A lysine sits at the very end of the bacterial dimethylsulfoniopropionate lyase DddQ, a positive charge at the tip of a leucine-rich tail. That tail, with nearby strands and loops, forms the site for our antibody Fv.

The target sequence: MTSTMMKATRVLARAGVIVASLLTIPTAEAQQPAGITRTDLQRHDLSAPGREAVQVRVDIAPGKAFGRHSHPGEEIIYVLAGTFEYDIEGRPPATLKAGDVLFIPAGTIHAAKNVGDVTASELATYIVEKGTPLLTLAK

The starting design: VH: QVQLQESGPGLVKPSQTLSLTCSFSGFSLNNSLSGVGWIRQPSGKGLEWLAHITADDDKDYNPSLKSRLTISKDTSKNQVSLKITSVTAADTAVYFCAHIHFAFAYLDYWGQGTLVTVSS VL: DIQMTQSTSSLSASVGDRVTITCRASQSISKYLNWYQQKPGKAVKLLIYYASDLASGVPSRFSGSGSGTDYTLTISSLQQEDFATYFCQQGYRLPLTFGQGTKLEIK

Folding the sequences together gives this model.
């Protein structure tokens, strides 16, 4: 949860009413698992009906992991930095470094661990159903 | 700073619906990587996970009770509620709510629990 | 469902002892194993997650290890405040399940 701060706001005067600058109340940032940060980058409807693209940067501290989960669509990963080990159900574990890519089919249970000694980062692109939770725990 | 508190009826008669509310502070349900879950503990027995809910309204129920459970949230009040229908003496337990992190499905902050007794 | 078994229901030990509590899963859970401490009248406390990672604020005398189906919680030098019941829990697959608990009694 984030908070705090006043932003200077350009005031637009209207007939009969002058509106003072808005106080922008900082929103508390959602609590995230220890050592994992997800940063929302963009979200757009696709020309494919009922589908959207969501891009997120995921940062994982050394020795930390993102546990077993699935998505209601495909995930395309580009490793930006560090070293990940991916556990993908039905496949051998994969170790990926900066510049490597990975495709995860819809509904496939997977997990990711930072097996290096520096922060590992990935660009995650989700092609998923609109209106469905992006992340679900493995069942 | 993270706090959770259960409230419930204390005593419920058999066949009635048990309603529980978890009020929490120090976090909000606006993060798809975490949620609030319900766990119960019958006297002198182990812990049983019942259900959880996330900010994205992803809900999962223990299959052994799934037909009797309904979990819901009111994000404006920082509350999560659980209903258990058609209660029996087997539902007598201490009921806990807890914050759950999905990364490893761990429960890092718990309420103190509320005792619910099912008795005629 | 994945069953979690703590074969010892109670242990007695003295302050200063090294104590080991075991937990076995009915199938491999790939280190998705968490440990909790429950004291009478207190909220349950997370100690260890992912088999060996120490939760925030937990003293370093607590440690966890294991893989596959077999996991342990170790207290390297038992303190008076460690009198409690300890539960393991798997986070590998829903439904989440707990061991039945090991009560640690200090003598």

Every structure and outcome here is computed, with each verdict resting on a predicted interface's score rather than a lab measurement. Numbering is sequential along each chain. Antibody residues are marked VH or VL, and unmarked ones belong to the target.

At the start, the tail's Lys139 forms a salt bridge with VH Asp60, CDR-H3 lies against Pro33, Ala65 and Leu137, and CDR-L3 hydrogen-bonds to Arg68 and Ala138.

The first candidate is VH G35A, at a CDR-H1 glycine with no lasting target contact. The mutation is computed to be strongly favorable and becomes the current lead. The alanine makes no lasting contact either, so contacts don't explain the gain. Its methyl group may steady the base of the loop.

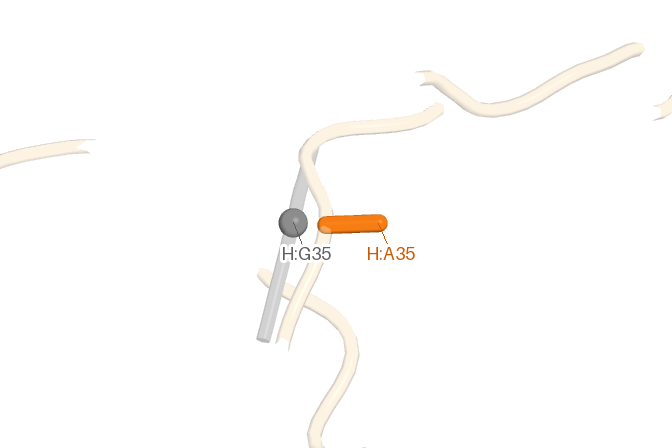
VH G35A, with the old binder overlaid on the new pose, the old residue gray and the new orange; target residues, blue in other close-ups, are too distant to appear. Only one of the repeated predictions is pictured each time, with dashes for its possible hydrogen bonds; the description keeps to bonds found in a majority of the models.

Next, VL Y92D and VL R93D alter CDR-L3. VL Tyr92 rests on Arg68 and hydrogen-bonds to it through its own backbone. VL Arg93, though near the like charge of Arg68, pairs with Glu89 and bonds to the Lys139 backbone. This candidate is far inferior by the score. It cannot be placed reliably on the target, so its contacts are unknown. Losing the ring against Arg68 may matter, but neither mutation is tested alone.

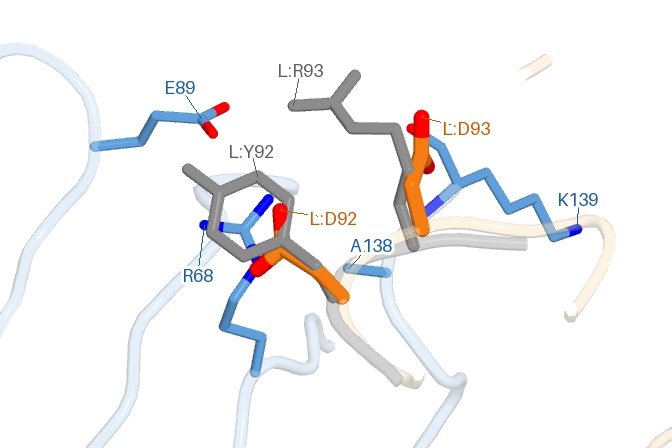
VL Y92D and R93D overlaid on the earlier design's pose, beside Arg68, Glu89, Ala138 and Lys139.

VH F104Y and VL Y32W change a CDR-H3 phenylalanine touching Ala65 and a CDR-L1 tyrosine lying against Gly67 and Arg68. Together they are expected to help greatly, and both join the current lead. VH Tyr104 adds a hydrogen bond to the Ala65 backbone, while VL Trp32 extends its reach to Ala65. Nearby, VH Ala103 gains Phe66 and VH His101 loses a bond to the Ala34 backbone. The new hydroxyl and broader ring plausibly improve the fit around this strand.

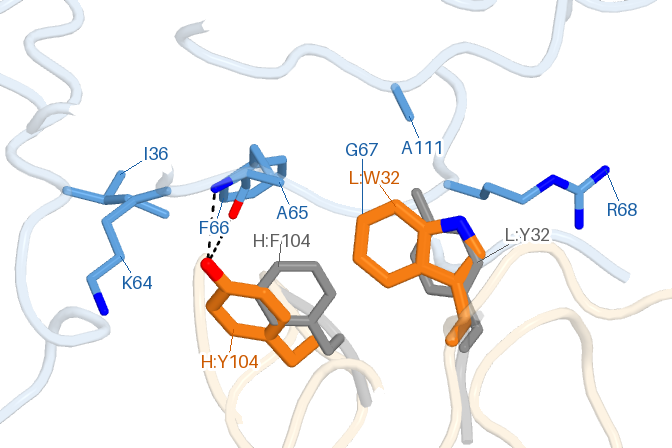
VH F104Y and VL Y32W around Lys64, Ala65, Phe66, Gly67 and Arg68.

In CDR-H2, VH D58K replaces an aspartate resting on Pro133 and Thr136, and VH D60Y replaces the partner of Lys139. The result is computed to be strongly unfavorable. VH Lys58 keeps only Pro133, and VH Tyr60 merely grazes the tail. The salt bridge is gone, and a more positive loop probably suits the terminal lysine poorly.

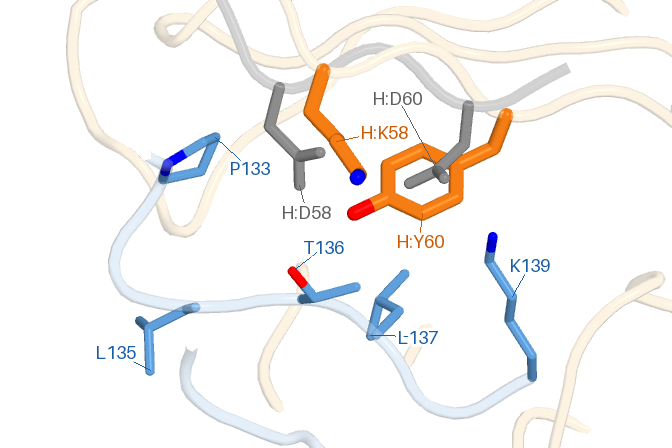
VH D58K and D60Y beside Pro133, Leu135, Thr136, Leu137 and Lys139.

VH S28D and VH N31Y change CDR-H1 residues that only brush Gln31. The score is essentially unmoved, so the current lead stays. VH Asp28 bonds to Gln31 through its backbone, VH Tyr31 lies against Gln31 and Gln32, and VH Leu33 gains Leu135. These additions may be worth little, or may be offset as VL Lys31 nears the like-charged Lys113.

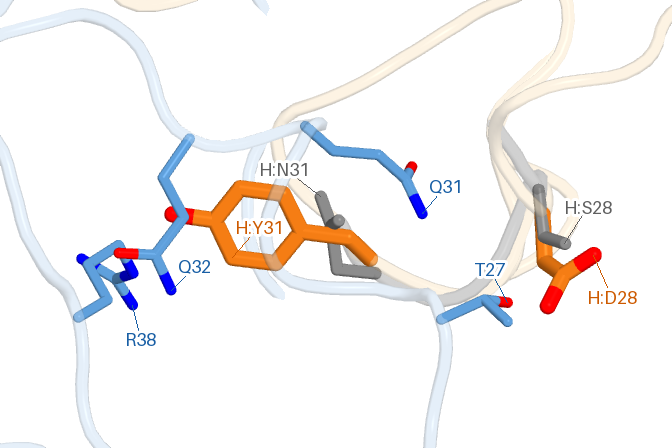
VH S28D and N31Y with Thr27, Gln31, Gln32 and Arg38.

Another candidate combines VH F102R, at a CDR-H3 ring seated on Leu137, with VL Y50N, at a CDR-L2 tyrosine skimming Ala65 and Lys113. The pair is expected to hurt badly, and no dependable pose emerges. Placing a charge against a leucine is a likely cost, though the lost tyrosine could contribute.

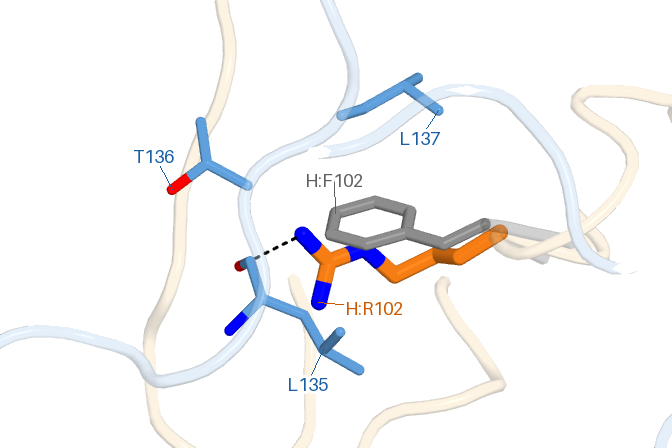
VH F102R next to Leu135, Thr136 and Leu137.

VH H99Q swaps a CDR-H3 histidine that grazes Gln31, while VH Y104F removes the hydroxyl bonded to the Ala65 backbone. By the score, this is far inferior to the current lead. VH Gln99 has no stable contact, and VH Phe104 touches Lys64 and Ala65 without the hydrogen bond. Neighbors shift too, with VH Ala103 leaving Phe66 and VL Trp32 leaving Ala65. The missing bond is a reasonable suspect, although this pair cannot establish that.

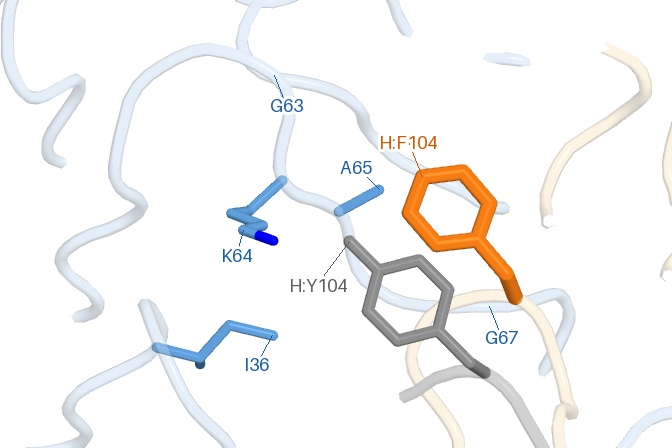
VH Y104F among Ile36, Gly63, Lys64, Ala65 and Gly67.

With VH S28P and VH H101D, the outgoing residues are a serine at the fringe of Gln31 and a CDR-H3 histidine against Pro33. The computed effect is neutral, and neither is kept. VH Pro28 only brushes the target, VH Asp101 still meets Pro33, and VL Trp32 slips off Arg68. The Pro33 contact apparently doesn't require histidine.

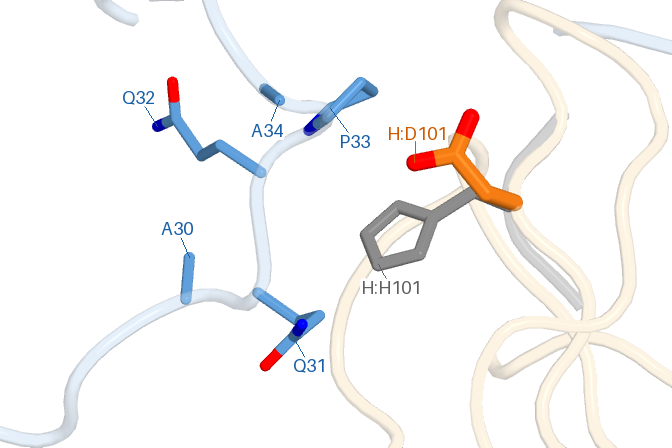
VH H101D along the target stretch from Ala30 to Ala34.

VH S34T alters a CDR-H1 serine with no persistent contact. It comes with VL L94I, at a CDR-L3 leucine that nestles against Leu137 and Lys139 and bonds backbone to backbone with Ala138. The candidate scores about level with the current lead, which stands. The threonine stays out of contact and the isoleucine preserves the same interactions, as one might expect from a similar hydrophobic side chain.

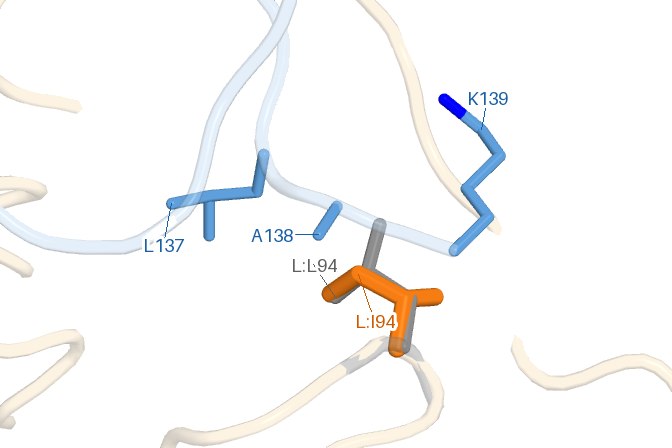
VL L94I against Leu137, Ala138 and Lys139.

VH A105I enlarges a CDR-H3 alanine that lightly touches Leu137. This mutation is expected to hurt. The isoleucine reaches Gly67 and Leu137, but VH Asp58 loses Thr136. The extra bulk may nudge the tail away from CDR-H2.

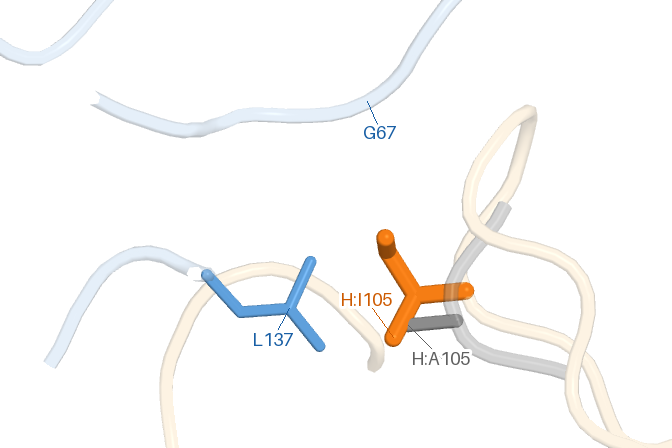
VH A105I with Gly67 and Leu137.

Now VH H101F replaces the histidine on Pro33, and VL R93E replaces an arginine that, in the current lead, rests on Ala138 and Lys139. The candidate is superior by the score, and both mutations carry forward. VH Phe101 spans Pro33 and Ile36, VL Glu93 lies against Lys139, and VL Trp32 lets go of Arg68. The ring probably suits that hydrophobic patch, and glutamate may suit its positive surroundings, although it forms no salt bridge. The credit can't be divided between them.

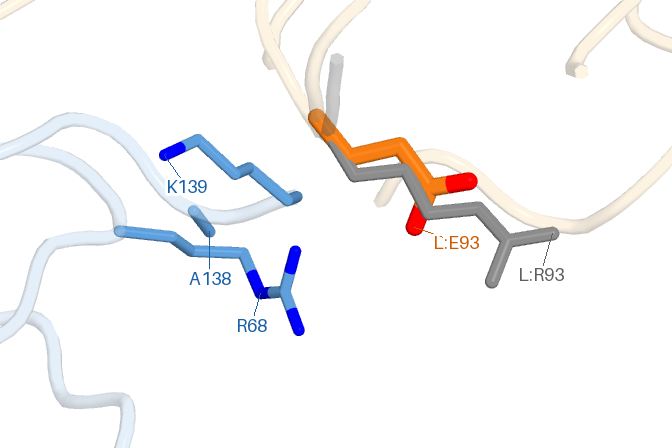
VL R93E near Arg68, Ala138 and Lys139.

VL Y49W changes a framework tyrosine that touches Ala34 and hydrogen-bonds to Lys64. It is computed to be unfavorable. Tryptophan contacts both residues but loses the bond, and VH Phe101 comes off Ile36. A larger ring seems a poor substitute for the hydroxyl.

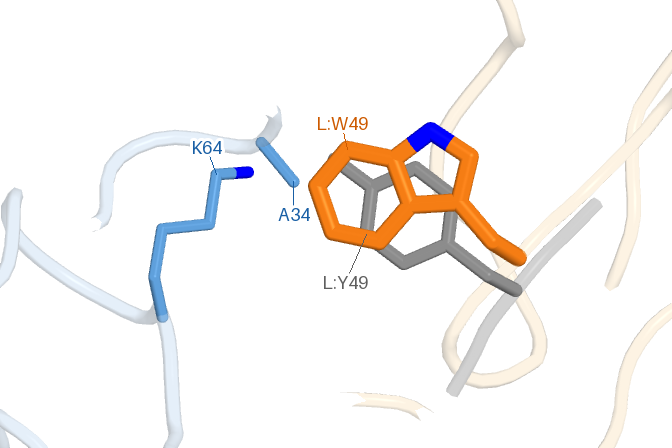
VL Y49W beside Ala34 and Lys64.

VH Y104F now appears alone, at a tyrosine that contacts Ala34, Ile36 and Ala65 and bonds to the Ala65 backbone. It is expected to hurt severely. Phenylalanine retains the packing but not the hydrogen bond, and VH Asp56 also loses its bond to the Leu134 backbone. Since only the hydroxyl is removed, it likely anchors CDR-H3 and helps position the wider interface.

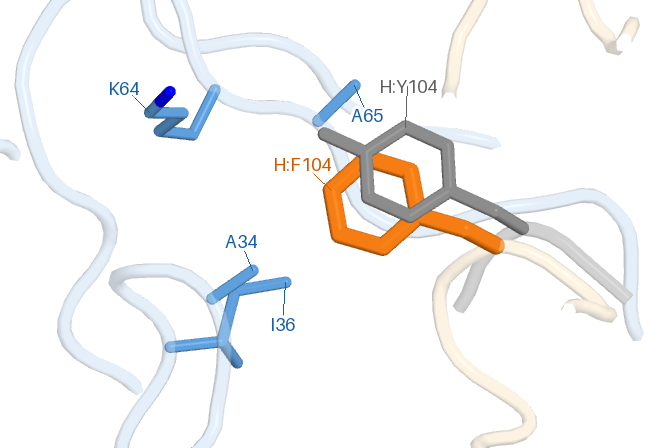
VH Y104F with Ala34, Ile36, Lys64 and Ala65.

VH D56V and VH D58W replace CDR-H2 aspartates that both touch Pro133, the former also bonding to the Leu134 backbone and the latter meeting Thr136. The score rates this candidate inferior. Packing on Pro133 and Thr136 survives, but the hydrogen bond disappears and VH Phe101 loses Ile36. Hydrophobic bulk apparently doesn't repay the lost polar interaction.

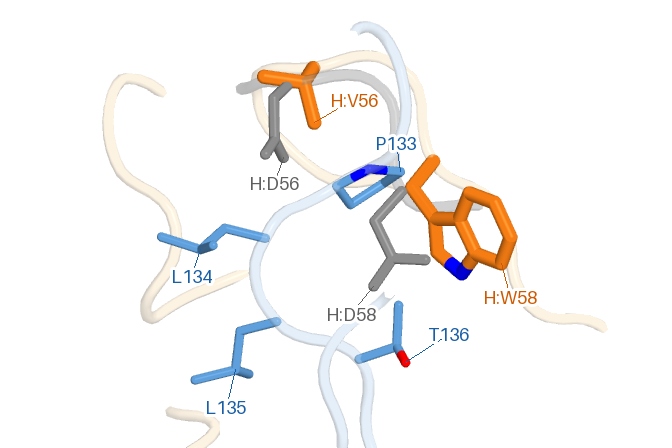
VH D56V and D58W along Pro133, Leu134, Leu135 and Thr136.

The best design overall carries VH G35A, H101F and F104Y with VL Y32W and R93E. It is far superior to the start by the score, and its interface is confidently predicted.

Its sequence: VH: QVQLQESGPGLVKPSQTLSLTCSFSGFSLNNSLSAVGWIRQPSGKGLEWLAHITADDDKDYNPSLKSRLTISKDTSKNQVSLKITSVTAADTAVYFCAHIFFAYAYLDYWGQGTLVTVSS VL: DIQMTQSTSSLSASVGDRVTITCRASQSISKWLNWYQQKPGKAVKLLIYYASDLASGVPSRFSGSGSGTDYTLTISSLQQEDFATYFCQQGYELPLTFGQGTKLEIK

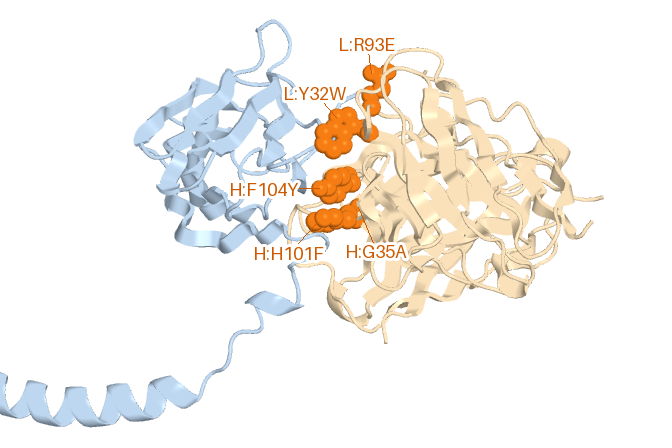
The final complex, with the target pale blue, the binder pale orange and side chains that differ from the start as orange spheres.

So what does DddQ want from a binder? Most clearly, the predictions favor tyrosine at VH 104, with its hydroxyl on the Ala65 backbone, and alanine over glycine at VH 35, away from direct contact. They also favor tyrosine at VL 49, bonded to Lys64. Tryptophan at VL 32, phenylalanine at VH 101 and glutamate at VL 93 are supported only as members of pairs.

Along the tail, the favored design keeps hydrophobic side chains at VH 102 and VL 94 against Leu137, and aspartates at VH 56, 58 and 60, the last paired with Lys139. VL Tyr92 holds Arg68. The predictions argue against stripping the acids from CDR-H2, putting isoleucine at VH 105, or trading interface aromatics for charged or small polar residues in the pairs tried. Extra contacts around Gln31 bring no computed gain, while well-placed hydrogen bonds appear to count for more than added bulk.